# Ranking minibinder variants against ribosome-binding factor A

The target was ribosome-binding factor A from Verrucomicrobiota, a bacterial protein that helps the small ribosomal subunit mature.

Target sequence: MSKRISRVNELLQREIGEQLRRYYGGEESVRITISDVDTSPDLRQCKIYYAVIGDEKAIKEAQAFFKRIGKELRQRVMSRVTLKYFPRFDFMYDPSLERGAEILNLLDALDKEDEPS

Starting binder, 71 residues: GPEEEKKIEDELGELADYMNKKYDKVWDKFLADGGSVDSEEFEELLDKFWEENEEFHERRLSKLRKRLDAQ

Co-folded model of the target and the binder:
Amino acid sequence: MSKRISRVNELLQREIGEQLRRYYGGEESVRITISDVDTSPDLRQCKIYYAVIGDEKAIKEAQAFFKRIGKELRQRVMSRVTLKYFPRFDFMYDPSLERGAEILNLLDALDKEDEPS
Amino acid sequence: GPEEEKKIEDELGELADYMNKKYDKVWDKFLADGGSVDSEEFEELLDKFWEENEEFHERRLSKLRKRLDAQ
């Protein structure tokens, strides 16, 4: 990962988290954590990974939340961060919290047939 | 106030979009000519673009941010 891309990722992850808490500190954003930011090599697209605390309903609510407020969030971040190219945001659900819980459940429940997703 | 703050934030977004469009023209030509984003030539193109546009961008950005900070 280039030094330029790494710096962009760090700046965006920090500022996106700050703007979410400052302006969207309702119940939906309280359950959301920005887990990673991955900017494309041409600097024009940015995948913003978020983890969600809760069940499938909470995950669906978070997805709808970003569809509703994503454009406004990008504008607020643009007002605070200086970038030479300001990428488009693509919000991506990160199942890592679910994956961690799934692994623990798998270790405890070797007899069971179903896995939550 | 909050209305003026939002207006300034929108203007900052418009500046970023303007700069992005200038970049897009340069990027699209580079890629159409067979260039690669993983190359030293791409990094040099980025640096040259910013050398040519830095004064304009910083001047406009500074004015807008001073207004925003005054809110």

The site on the target was rich in positive charge. It comprised a helical stretch from E72 to R80, the following loop from V81 to F86, another loop from P41 to R44, and the region around R4. The binder faced it with two helices and their connecting loop. Every structure and binding effect described here was computed, not measured.

Each step mutated the current lead, initially the starting binder, and was compared with it.

## Step 1: N20W

Binder N20, in helix 1, lay against target Y85 and hydrogen-bonded to the backbone of F86. With tryptophan there, the design ranked far lower and was set aside. No reliable binding pose emerged, so any explanation is tentative, but the bulky ring may not have fitted.

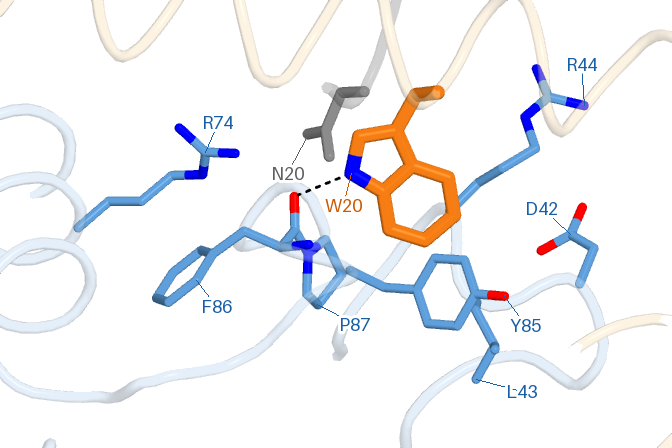
N20W near target Y85 and F86, with the old side chain gray, the new one orange and target residues blue. Only one of the repeated predictions is pictured each time, with dashes for its possible hydrogen bonds; some don't hold up in repeat predictions, and the text doesn't count them.

## Step 2: E9L

Binder E9, in helix 1, formed a salt bridge with target R76. The leucine variant was predicted to bind far better and became the current lead. L9 rested against target Q75 and R76, and binder R65 gained contact with target S79. Long polar side chains have greasy carbon stems, and covering these was probably worth more than an exposed charge pair.

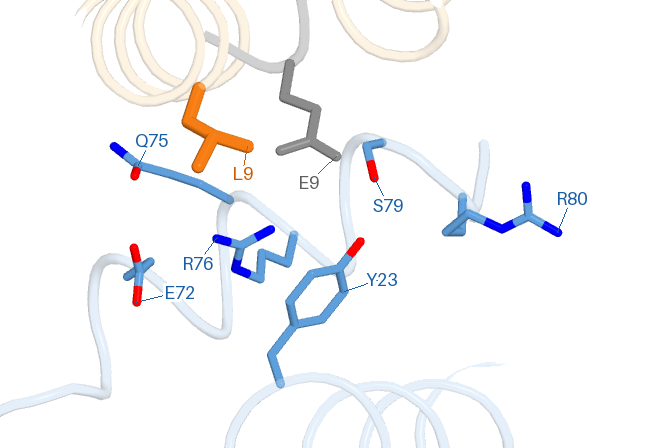
E9L beside target Q75, R76 and S79.

## Step 3: L9N, D17E and L46Y

Binder L9 covered target Q75 and R76, D17 grazed target R74, and L46, in helix 2, touched target R4 and L43. The triple mutant ranked far lower. N9 made no lasting contact, and binder D10 lost its hydrogen bond to target Q75. E17 remained marginal, while Y46 kept leucine's partners and added target K84. Position 9 was the likeliest cause, though it was not isolated.

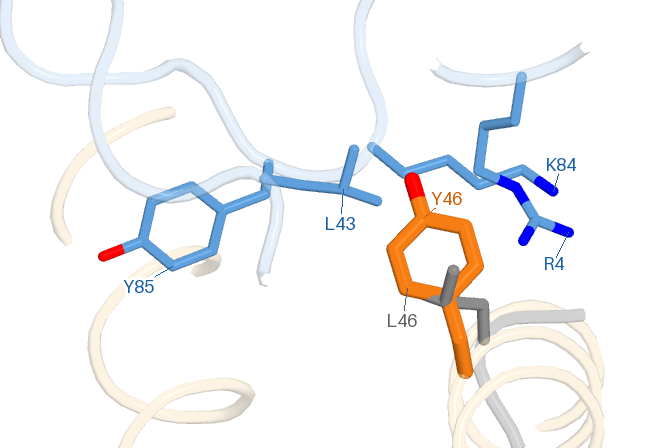
L46Y among target R4, L43 and K84.

## Step 4: N20M

Methionine replaced binder N20, the partner of target Y85 and the F86 backbone. Predicted binding was far worse. M20 leaned on target R44 and F86, while binder Y23 lost its packing, and D24 its hydrogen bond, with target Y85. Hydrophobic contact apparently could not substitute for an amide that satisfied the target's backbone.

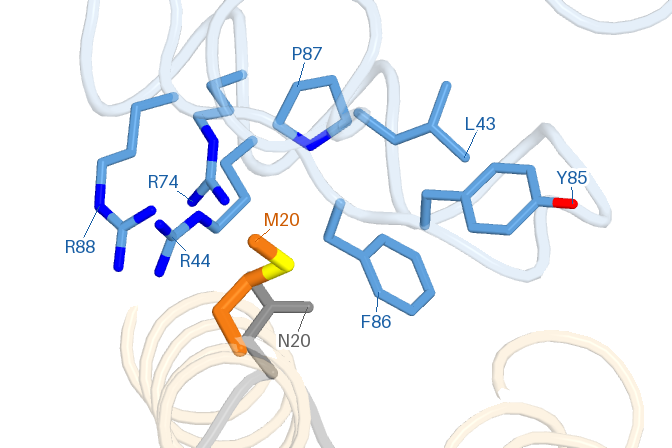
N20M near target R44, Y85 and F86.

## Step 5: L61N

Binder L61, in helix 2, sat against target T82. Asparagine left the design ranked far below the current lead. N61 had no stable partner, and new salt bridges from binder D17 and D69 to target R74 and R80, respectively, did not compensate. The small polar side chain probably gave up packing without finding a hydrogen bond in return.

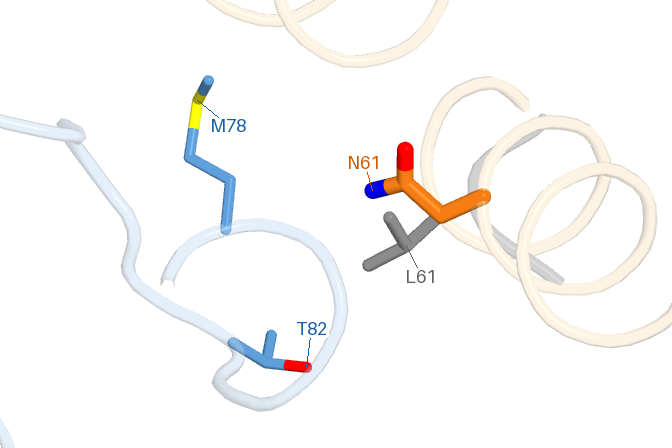
L61N with target M78 and T82.

## Step 6: L12F, W27V and L61H

Binder L12 touched target M78 and S79, W27 touched target D42 and R44, and L61 touched target T82. This combination ranked higher, and all three mutations were carried forward in the current lead.

In helix 1, F12 kept the same partners and V27 retained only target R44. H61 hydrogen-bonded to the backbone of target M78 and V81 and lay against S79. Binder F49 and E54 gained contact with target K84, as did H57 with target T82, although binder D24 let go of target Y85 and D47 lost a salt bridge to target K84. Histidine's backbone bonds may have helped, but no single mutation can be credited.

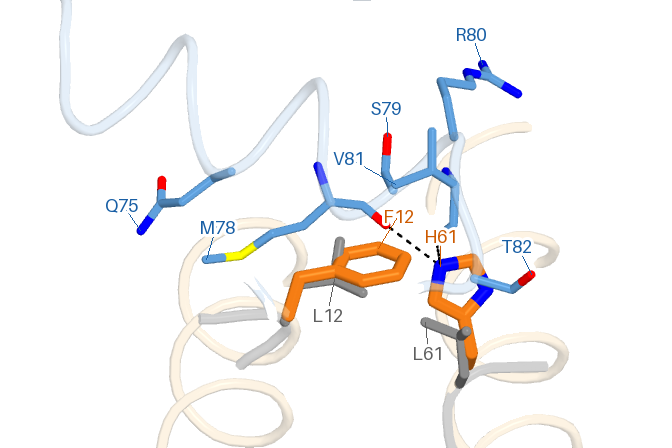
L61H and L12F around target M78, S79, V81 and T82.

## Step 7: E5V, A16G and W50D

In helix 1, binder E5 paired with target R76 and A16 touched target M78; in helix 2, W50 lay on target K84. The variant ranked about level with the current lead, which was kept. V5 and G16 only brushed the old partners and binder F12 lost target M78, but D50 formed a salt bridge with target R4. Gains and losses may have cancelled, or each may have been small.

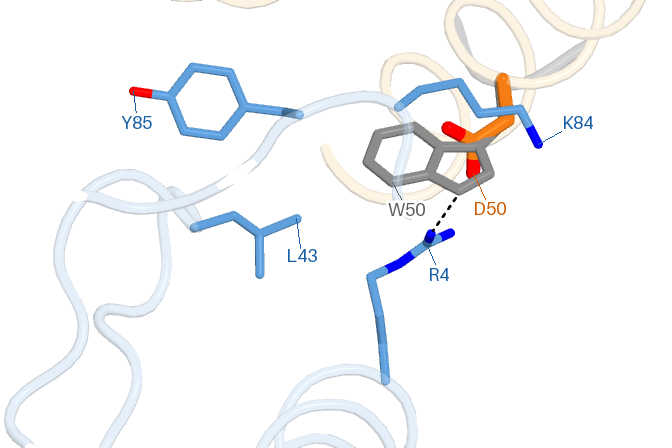
W50D near target R4 and K84.

## Step 8: D10S

Binder D10, in helix 1, hydrogen-bonded to target Q75. Serine left predicted binding essentially unchanged and was not adopted. S10 hardly reached Q75, suggesting that the bond contributed little, as is common where water can take its place.

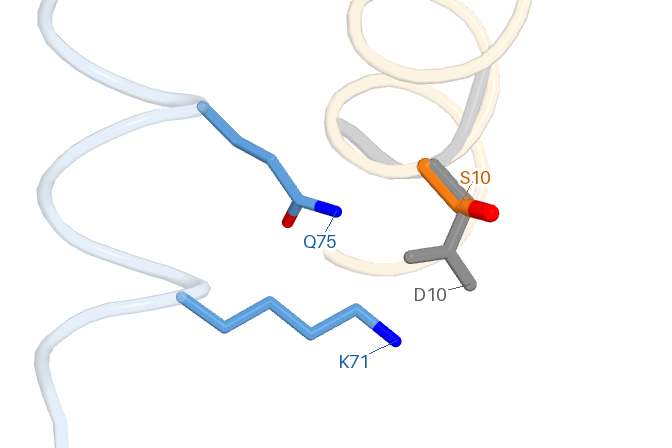
D10S beside target K71 and Q75.

## Step 9: L9S

Serine took the place of binder L9, which covered target Q75 and R76. The design was predicted to bind far worse. S9 only skimmed Q75, and binder E5 and D10 lost their links to target R76 and Q75. New hydrogen bonds elsewhere did not rescue it. Leucine probably both supplied packing and steadied its neighbors.

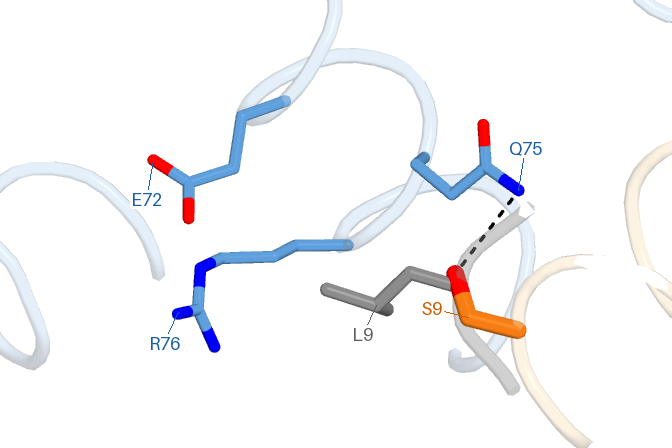
L9S facing target E72, Q75 and R76.

## Step 10: D10N, W50D and H57F

Binder D10 bonded to target Q75, W50 touched target K84, and H57, in helix 2, touched target T82 and K84. The ranking scarcely moved, so the current lead stayed. N10 preserved the hydrogen bond, D50 paired with target R4 while still touching K84, and F57 added target L83. These replacements seemed to do much the same job as the originals.

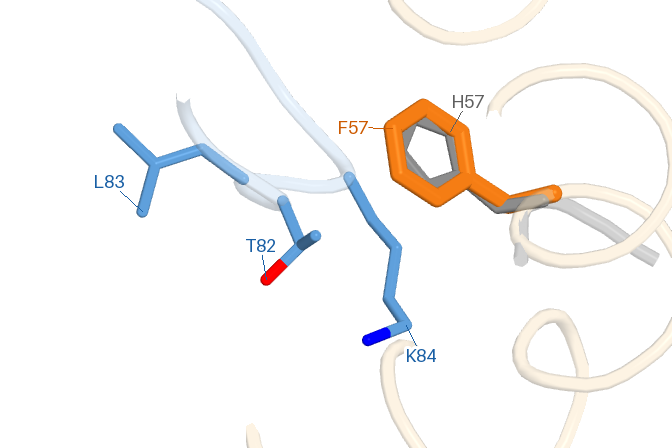
H57F alongside target T82, L83 and K84.

## Step 11: L9T

Binder L9, lying across target Q75 and R76, was changed to threonine. The mutant ranked far lower. T9 made only faint contact with Q75, binder D10 lost its bond to that residue, and binder L46 parted from target L43. Despite its methyl group, threonine was probably too short and polar to stand in for leucine.

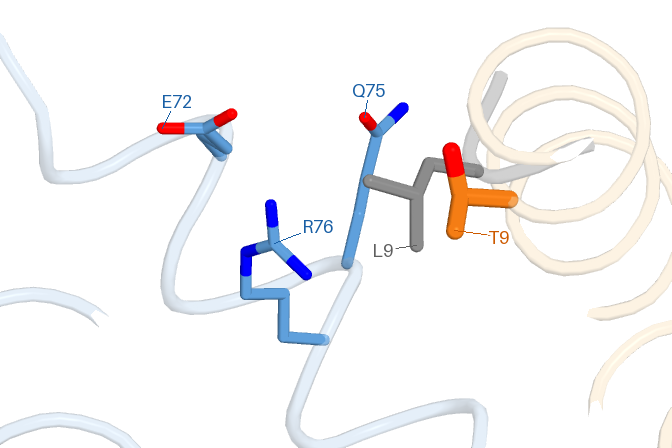
L9T facing target E72, Q75 and R76.

## Step 12: L9Y, M19Q and N20L

Along helix 1, binder L9 met target Q75 and R76, M19 met target K84, and N20 met target Y85 and the F86 backbone. The variant was predicted to bind worse. Y9 kept leucine's contacts, added target S79 and hydrogen-bonded to R76. Q19 had no steady partner, and L20 shifted to target R44 and R88. Losing the backbone bond was a plausible cause, as with N20M, though the other mutations may have contributed.

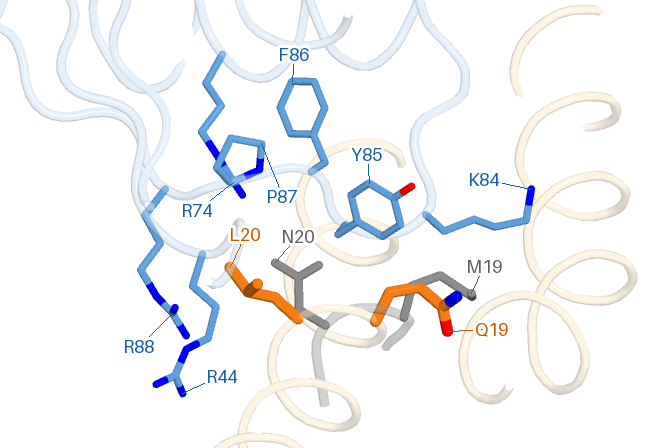
N20L and M19Q near target R44, K84, Y85, F86 and R88.

## Step 13: W50D, H57F and R59E

Binder W50 and H57 both touched target K84, H57 also reached target T82, and binder R59 had no regular contact. Predicted binding was about the same, and the mutations were not kept. D50 again paired with target R4, F57 added target L83, and binder E54 formed a salt bridge with target K84. E59 stayed unengaged. Extra negative charge evidently offered little, even against this basic site.

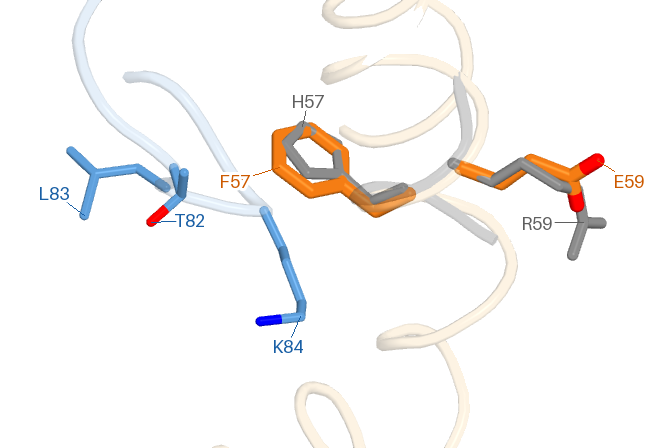
H57F and R59E with target T82, L83 and K84.

## Step 14: D47N

Binder D47, in helix 2, formed a salt bridge with target R4. Its neutral counterpart ranked similarly and did not displace the current lead. N47 hydrogen-bonded to R4, so a polar contact appeared sufficient without the charge.

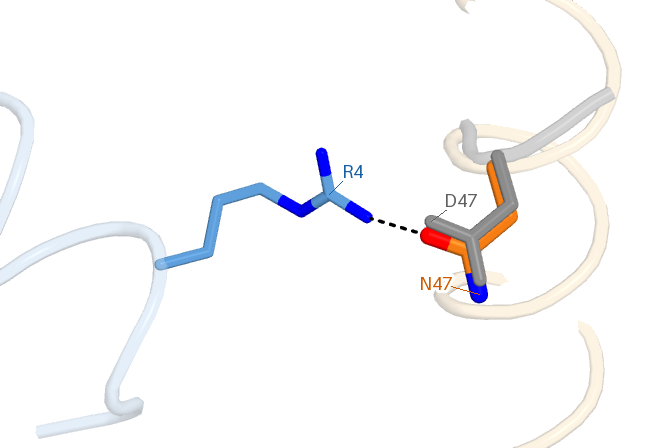
D47N beside target R4.

## Step 15: D38Y, W50D and E54D

Binder D38, in the loop, had no consistent partner, while W50 and E54 rested on target K84. The result was a near tie, leaving the current lead in place. Y38 reached target P41, and D50 and D54 formed salt bridges with target R4 and K84, respectively. The cost of stripping water from charged groups may have offset their attraction.

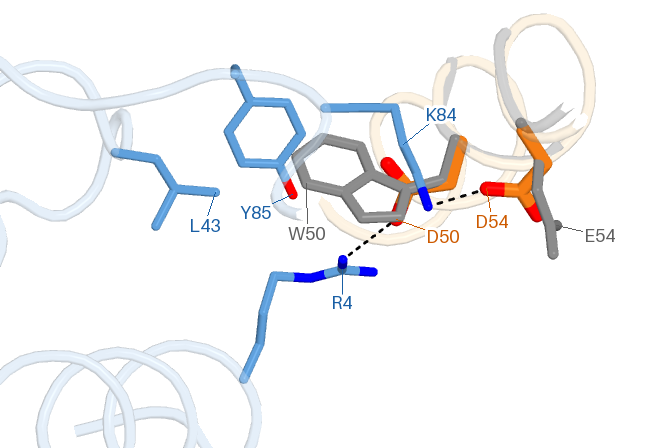
W50D and E54D near target R4 and K84.

## Step 16: L9Y, D47A and R65W

Binder L9 covered target Q75 and R76, D47 paired with target R4, and R65, in helix 2, sat near the similarly charged target R80. Together the mutations ranked far lower. Y9 made the same contacts as in step 12, but A47 hardly reached R4 and W65 only grazed target S79 and R80. Binder E5 and D69 also lost their salt bridges to target R76 and R80. These losses may have outweighed any relief from repulsion, but the blame could not be apportioned.

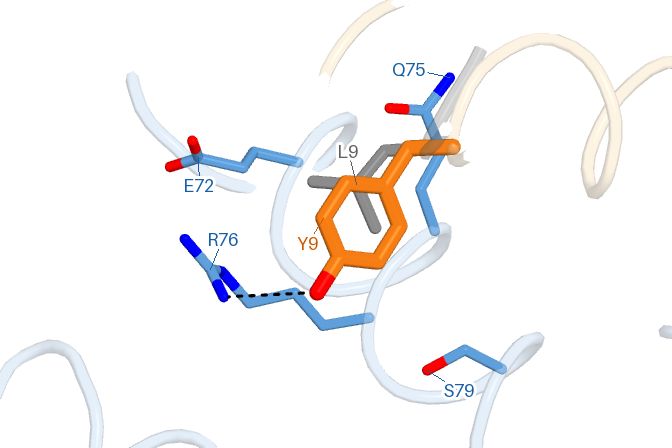
L9Y beside target Q75, R76 and S79.

## Step 17: D10Q, F42H and L46M

Binder D10 bonded to target Q75; in helix 2, F42 lay on target D42, and L46 on target R4 and L43. This variant was predicted to bind worse. Q10 barely reached Q75, H42 lost steady contact, and M46 kept leucine's partners. Since position 10 had tolerated serine, the lost phenylalanine packing was a reasonable suspect, though M46 could not be cleared.

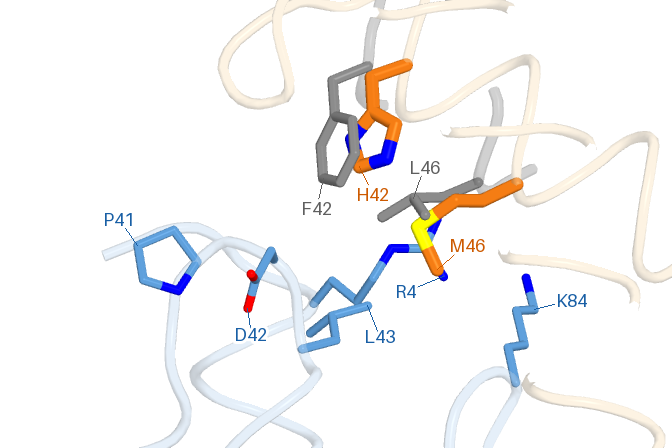
L46M and F42H near target R4, D42 and L43.

## The best design and what the target favors

The best design came from step 6. It carried E9L, L12F, W27V and L61H, ranked far higher than the start, and had a confidently predicted interface.

Its sequence: GPEEEKKILDEFGELADYMNKKYDKVVDKFLADGGSVDSEEFEELLDKFWEENEEFHERRHSKLRKRLDAQ

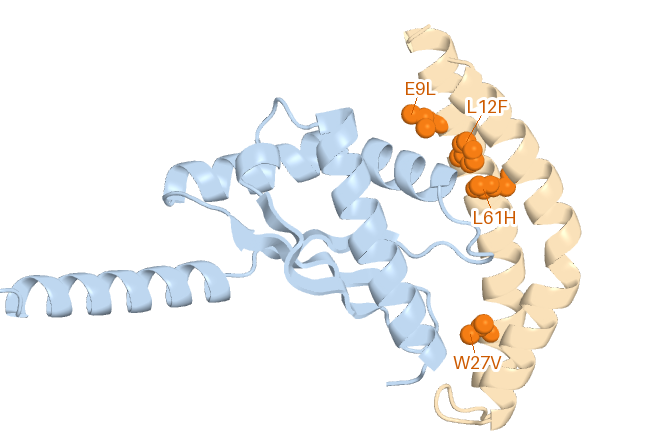
The whole complex, with the target pale blue, the binder pale orange and side chains that differ from the start as orange spheres.

The predictions favor leucine at binder position 9, covering target Q75 and R76. Glutamate and short polar residues fared much worse there, while tyrosine appeared only in lower-ranked combinations. At position 20 they favor asparagine, whose amide reached the target's F86 backbone, over hydrophobic replacements. At position 61 they favor a side chain that stays engaged where the target helix ends: histidine in the best design bonded to the backbone, leucine supplied packing, and asparagine did neither.

With less certainty, the predictions support keeping binder F42 against target D42, and retaining F12 and V27 alongside H61. Binder positions 10, 47, 50 and 57 accepted some substitutions with little net effect. Although the site is basic, added salt bridges brought no clear predicted gain, so the rankings argue against trading close packing or backbone hydrogen bonds for more charge pairs.